Target, a type II toxin-antitoxin system VapC family toxin from Pseudonocardia: MTDIEVVIDTSVLVKWLHADNETEVAEPRVIREAHREGRLTAYILDVTPYELGNMLVGSLRWAPDRVADLLDTLLVICGPPLTPAPAWRRDAATLTTEHRLSFYDASFAAAARAMGTPLISADKKLLKPDLAMTATQFVEEHGNHIRKTP

Starting minibinder: MDDREELIEILKKVIKLWKKLYNSGDNSEELSEIVEEIREIYKDLRKIKRKVKDDEELKKFYDEIEFMFMSLVFDQFDKLIELANQ

All structures and binding changes described here are computed predictions, not measurements.

## Trial 1

The binder mutations L31I, D63F and V73A are predicted to stabilize the complex, and this variant becomes the current lead. On the binder's helix 3, Val73 rests against target Val76 and Ile77, which the smaller Ala73 only grazes. Position 31 stays marginal and position 63 makes no lasting contact, so the contacts do not explain the gain.

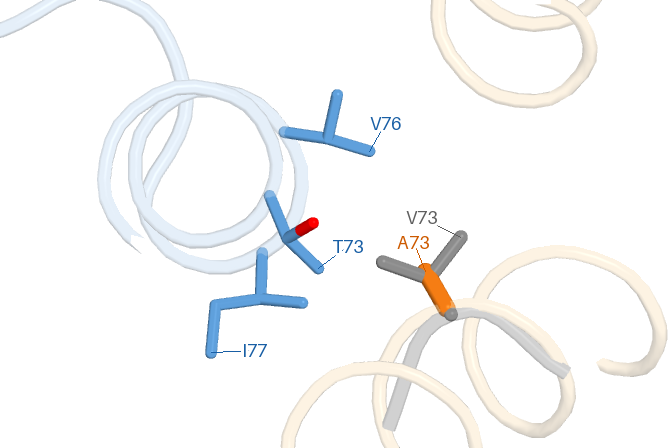
V73A beside target Thr73, Val76 and Ile77, with the old side chain gray, the new one orange and target residues blue. Only one of the repeated predictions is pictured each time, with dashes for its possible hydrogen bonds; the text follows the consensus of the predictions, so the two can differ.

## Trial 2

With S32Y, F74L and D78L, the binder is predicted to bind far more weakly than the current lead. No reliable pose emerges. In the lead, Ser32 hydrogen-bonds to target Asp69, Phe74 lies against target Arg32, His35, Arg36 and Ile77, and Asp78 pairs with both arginines. Removing the ring and the charge together plausibly undermines this patch.

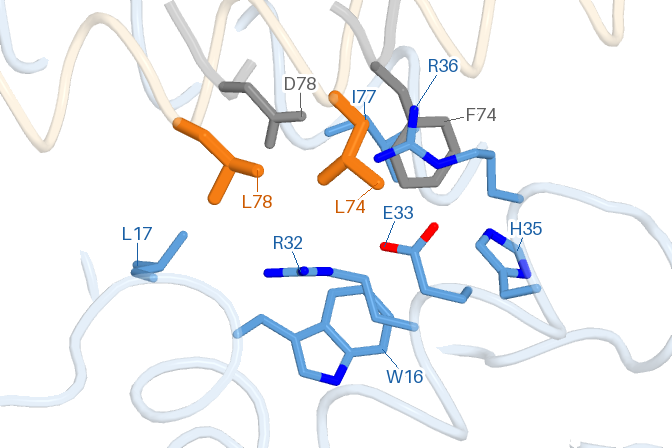
F74L and D78L near target Arg32, His35, Arg36 and Ile77.

## Trial 3

Following S28W, V35R and A73V, the target is expected to be bound far worse than by the current lead. On helix 2, Trp28 gains a hydrogen bond to target Asp69, and Arg35 forms salt bridges with target Asp69 and Asp72. Val73 regains its packing, but the binder's Phe77 loses target Leu74. The new polar contacts may not repay the disturbed fit nearby.

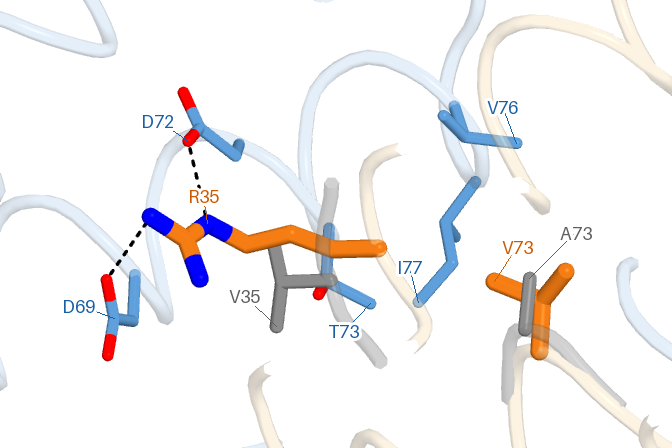
V35R and A73V with target Asp69, Asp72, Val76 and Ile77.

## Trial 4

With Y42F, F74R and F77Y, predicted affinity decreases sharply. The variant cannot be placed with confidence. Arg74 would bring positive charge toward target Arg32 and Arg36, while Tyr77 would add a hydroxyl to the largely nonpolar pocket of target Leu17, Leu70, Thr73, Leu74 and Ile77. Either could be costly.

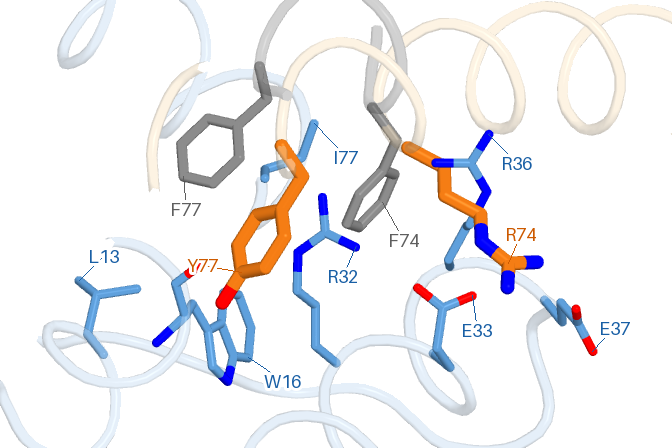
F77Y and F74R laid onto the earlier pose, near target Trp16, Arg32, Arg36 and Ile77.

## Trial 5

In the E36K, R39Q and F67V variant, the binder's modelled hold is stronger, and it becomes the current lead. Gln39 keeps the contact with target Asp72, Val67 keeps that with target Glu37, and Lys36 has no steady partner. Elsewhere, Met70 reaches target His35 and Phe74 reaches target Trp16, which may outweigh the bridge lost between Asp78 and target Arg36.

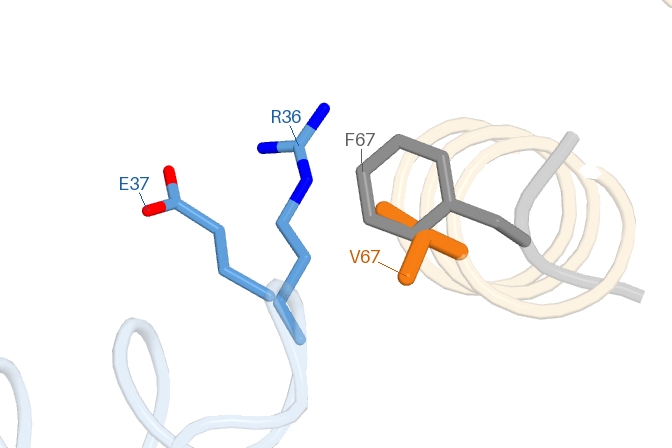
F67V beside target Arg36 and Glu37.

## Trial 6

Computed affinity following V35L, I38V and F74Y turns out lower. Leu35 adds contact with target Thr73, and Val38 still meets target Val76. Tyr74 gains a hydrogen bond to target His35 but loses target Trp16. These mixed changes single out no one mutation.

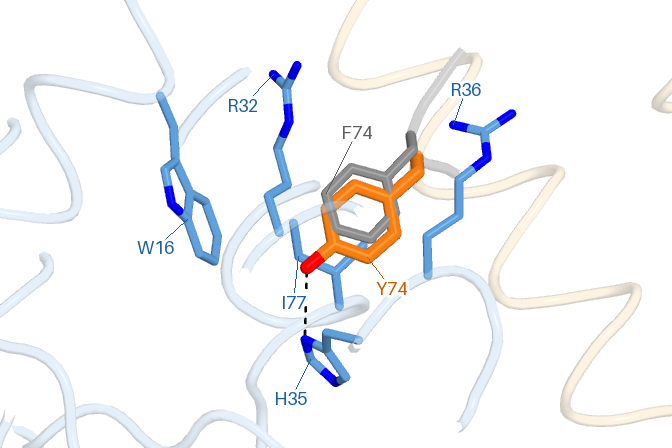
F74Y among target Trp16, Arg32, His35 and Arg36.

## Trial 7

Together, F69Q, F74M and L80F are predicted to destabilize the complex greatly. Gln69 largely gives up the packing of Phe69 against target Val76, and Met74 loses target Trp16 and His35. Phe80 keeps the partners of Leu80, so the lost aromatic packing seems the likelier cause.

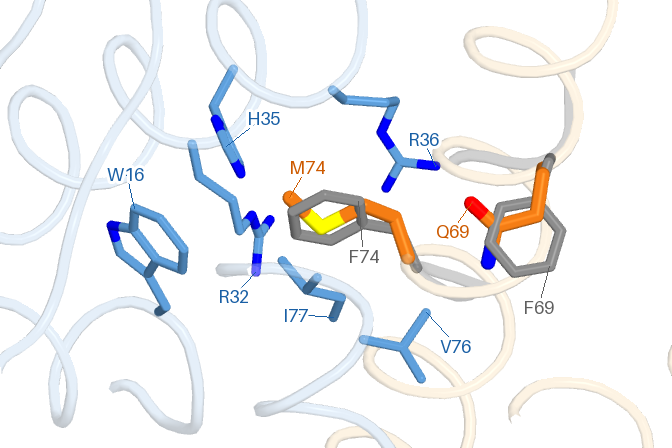
F74M and F69Q with target Trp16, His35, Val76 and Ile77.

## Trial 8

A binder carrying F74E, D75Q and L83Y is predicted to bind more weakly than the current lead. Glu74 forms a salt bridge with target Arg32 but loses target Trp16 and His35. Neutral Gln75 gives up the bridge to target Arg36, while Tyr83 stays against target Arg66. A new charge pair apparently cannot offset these losses.

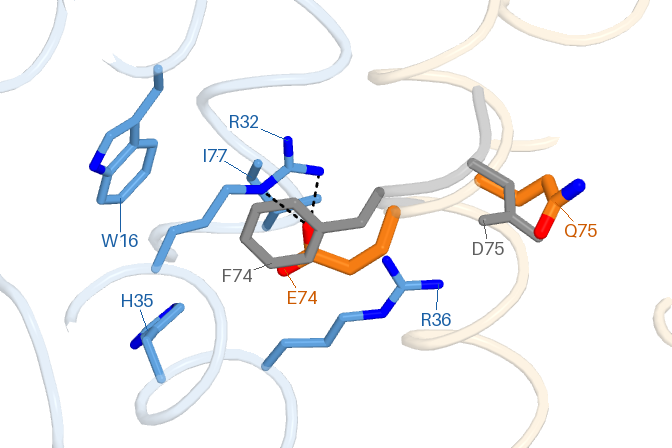
F74E and D75Q near target Trp16, Arg32, His35 and Arg36.

## Trial 9

Following F69M, F77W and D78E, the target is expected to be bound less well. Met69 only brushes target Val76. Trp77 reaches target Trp16 and hydrogen-bonds to the backbone of target Leu70, but loses target Leu74. The longer Glu78 switches from target Arg32 to Arg36 and approaches target Glu33, where like charges may repel.

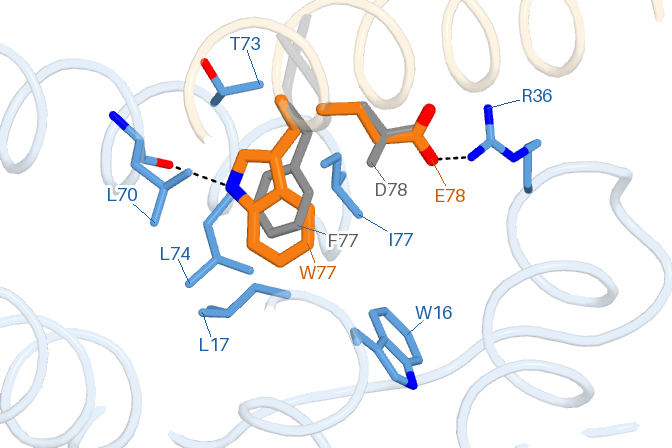
F77W and D78E with target Trp16, Arg36, Leu70 and Leu74.

## Trial 10

With V67N, M70Y and F77E, predicted affinity falls steeply. No dependable pose is found. Burying charged Glu77 among the target's leucines is a plausible penalty, although replacing Met70, which lies against target His35 and Ile77 in the lead, may contribute.

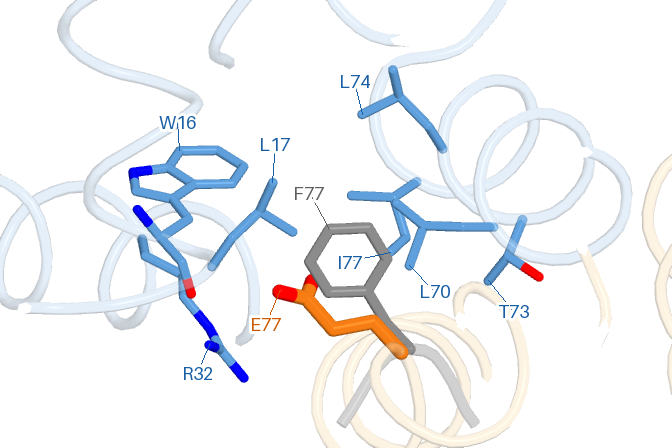
F77E laid onto the earlier pose, among target Leu17, Leu70, Leu74 and Ile77.

## Trial 11

In the V35N, S71Q and A73M variant, the modelled hold is far weaker. Yet Asn35 hydrogen-bonds to target Asp69 and Thr73, Gln71 does so to target Glu37, and Met73 packs against target Thr73, Val76 and Ile77. These gains leave the drop unexplained. As in trial 3, a polar residue at binder position 35 accompanies a larger one at 73, suggesting a cost from shedding water or from crowding.

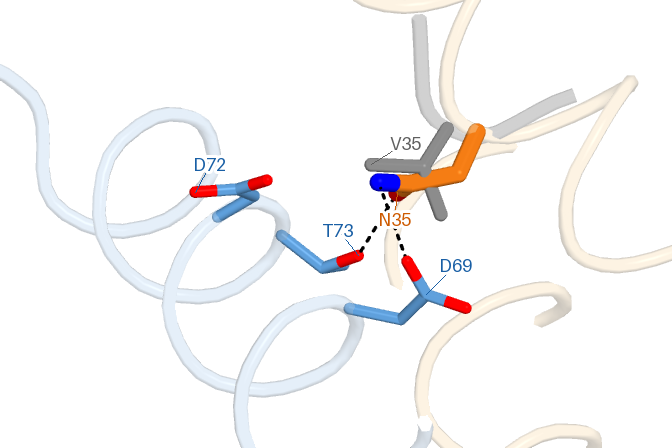
V35N beside target Asp69, Asp72 and Thr73.

## Trial 12

Computed affinity following W18K, E66H and L80I turns out higher, making this variant the current lead. Binder positions 18 and 66 have no stable target contact before or after. Branched Ile80 keeps target Asp69 and Leu70 and adds target Arg66. Nearby, Ile81 gains target Leu70 and Ala84 gains target Arg66, suggesting that the end of helix 3 sits more snugly.

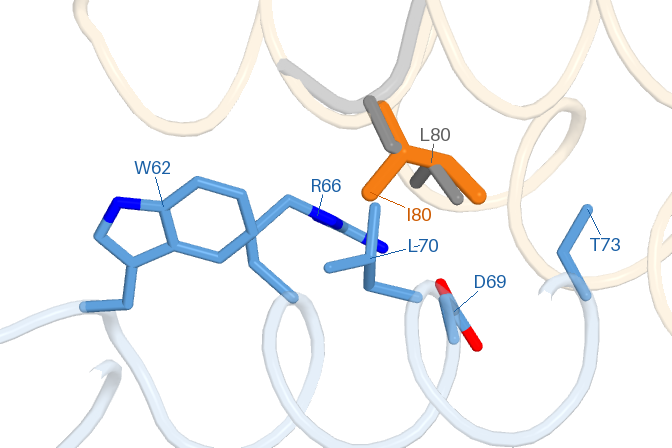
L80I with target Arg66, Asp69 and Leu70.

## Trial 13

The combination of F63D, F69V and D78I is predicted to destabilize the complex. In the current lead, Phe63 touches target Met1 and Phe69 covers target Val76, and neither replacement keeps its contact. Ile78 cannot form the salt bridge with target Arg32. Each loss could contribute.

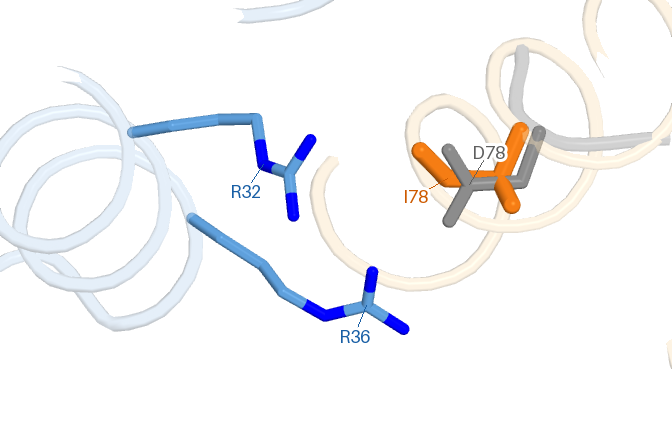
D78I beside target Arg32 and Arg36.

## Trial 14

With F77Y, I80W and A84L, the binder is predicted to bind far more weakly than the current lead. Tyr77 loses target Leu70 and Leu74, Trp80 moves to target Thr73 and Val76, and Leu84 takes over the former partners of Ile80. The binder's Ser28 and Ser32 lose their hydrogen bonds to target Arg66. The added bulk appears to shift the binder across the surface.

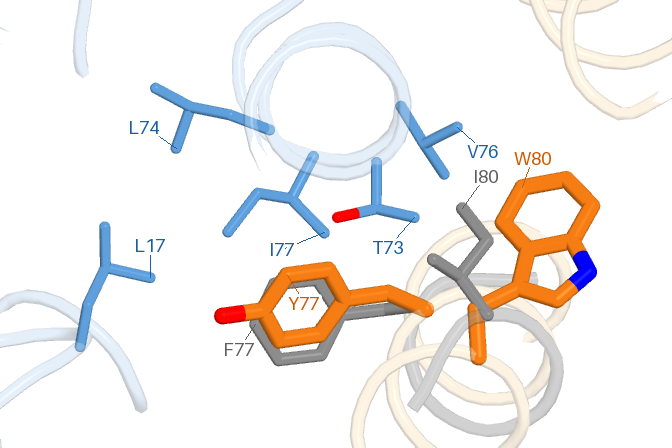
F77Y and I80W near target Leu17, Thr73, Val76 and Ile77, with the old binder laid onto the new pose.

## Trial 15

Following S28V, F74Y and I81V, the target is expected to be bound about equally well, and the current lead stays. Val28 trades a hydrogen bond to target Arg66 for packing, and Val81 loses target Leu70. Tyr74 hydrogen-bonds to target His35 and, unlike in trial 6, keeps target Trp16, so tyrosine seems tolerable in this setting.

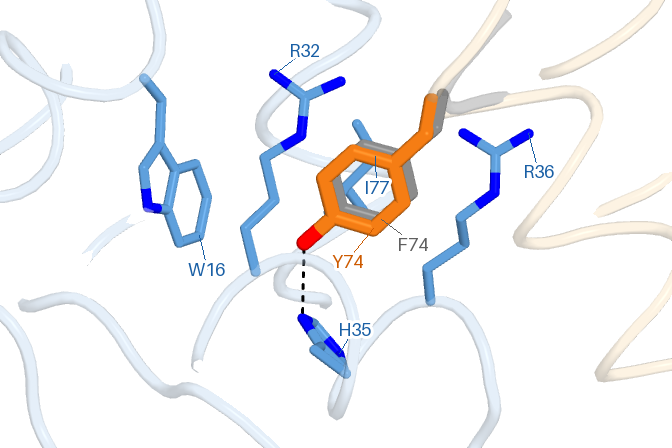
F74Y with target Trp16, Arg32, His35 and Arg36.

## Trial 16

With S32Y, M70L and I81V, predicted affinity stays about level, and the current lead is retained. Tyr32 gives up hydrogen bonds to target Arg66 and Asp69, Leu70 loses target His35, and Val81 loses target Leu70. New contacts, including a hydrogen bond from the backbone of binder Asp26 to target Arg66, may compensate.

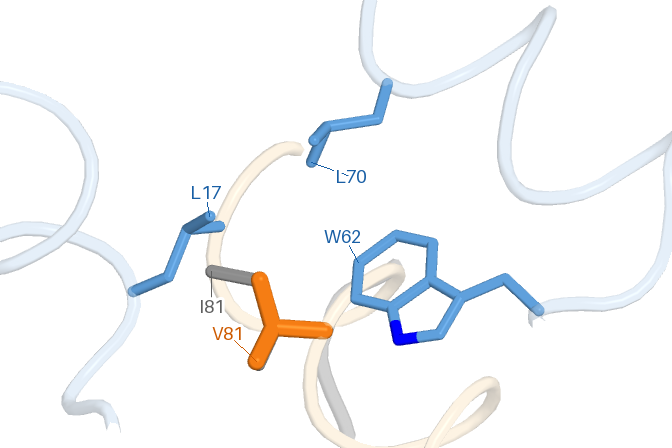
I81V near target Leu17, Trp62 and Leu70.

## Trial 17

In the Y42H, V67K and F77E variant, the modelled hold is weaker. His42 still meets target Val76, and Lys67 gains a salt bridge with target Glu37. Glu77, however, loses target Leu17, Thr73 and Leu74, again suggesting that a carboxylate suits this pocket poorly.

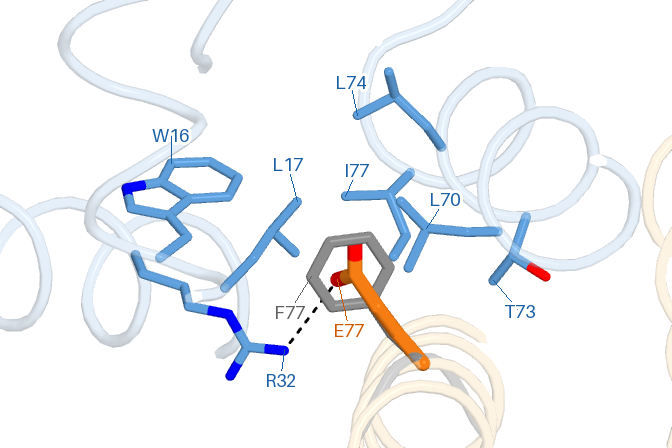
F77E among target Leu17, Leu70, Thr73 and Leu74.

## Trial 18

Computed affinity following R46M, F77W and A84Y turns out lower. Met46 drops a glancing contact with target Pro80, and Trp77 loses target Thr73. Tyr84 hydrogen-bonds to the backbone of target Arg61 and Trp62, but the binder's Ser28 and Ile80 lose target Arg66. The larger rings may disturb the neighboring fit.

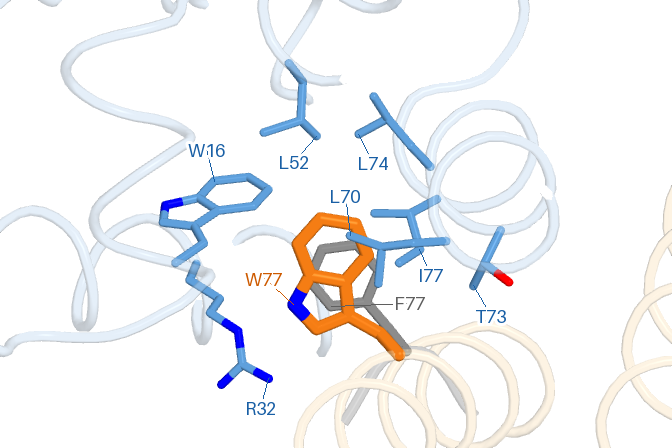
F77W with target Leu70, Thr73, Leu74 and Ile77.

## The resulting design

The best design is that of trial 12, predicted to bind far better than the start and with a confidently modelled interface. It carries L31I, D63F and V73A from trial 1, E36K, R39Q and F67V from trial 5, and W18K, E66H and L80I.

Final sequence: MDDREELIEILKKVIKLKKKLYNSGDNSEEISEIVKEIQEIYKDLRKIKRKVKDDEELKKFYFEIHVMFMSLAFDQFDKIIELANQ

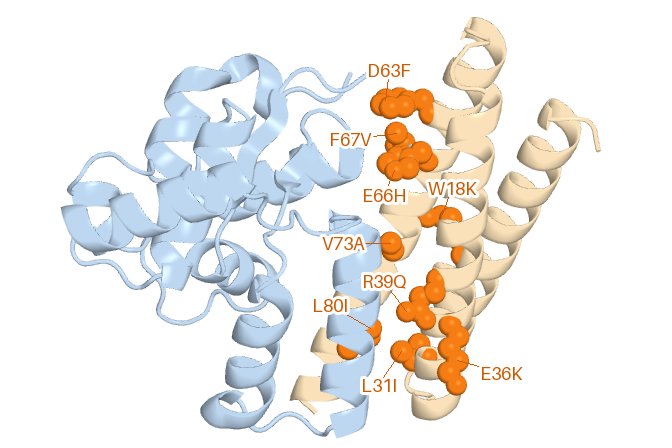
The final complex, with the target pale blue, the binder pale orange and side chains that differ from the start as orange spheres.

## What the predictions favor

Because mutations come in groups, preferences at single positions are inferences. The predictions favor an interface carried by the binder's helix 3. Phe77 fills the pocket around target Leu17, Leu70, Leu74 and Ile77, and every variant with Tyr, Trp or Glu there fares worse. Binder position 74 favors an aromatic ring, Phe or sometimes Tyr, against target Trp16, Arg32, His35 and Arg36. Beside it, Asp75 and Asp78 complement the target's arginines.

Around this core, the favored binder has Phe69 against target Val76, Ile80 against target Arg66 and Leu70, small alanines at 73 and 84, and Val35 on helix 2. Binder positions 28, 32, 70 and 81 appear more tolerant. The changes to avoid are charge or extra bulk at 77, loss of the ring at 69 or 74, replacement of the aspartates at 75 and 78, and larger or more polar residues at 35, 73, 80 and 84, even when they add hydrogen bonds or salt bridges.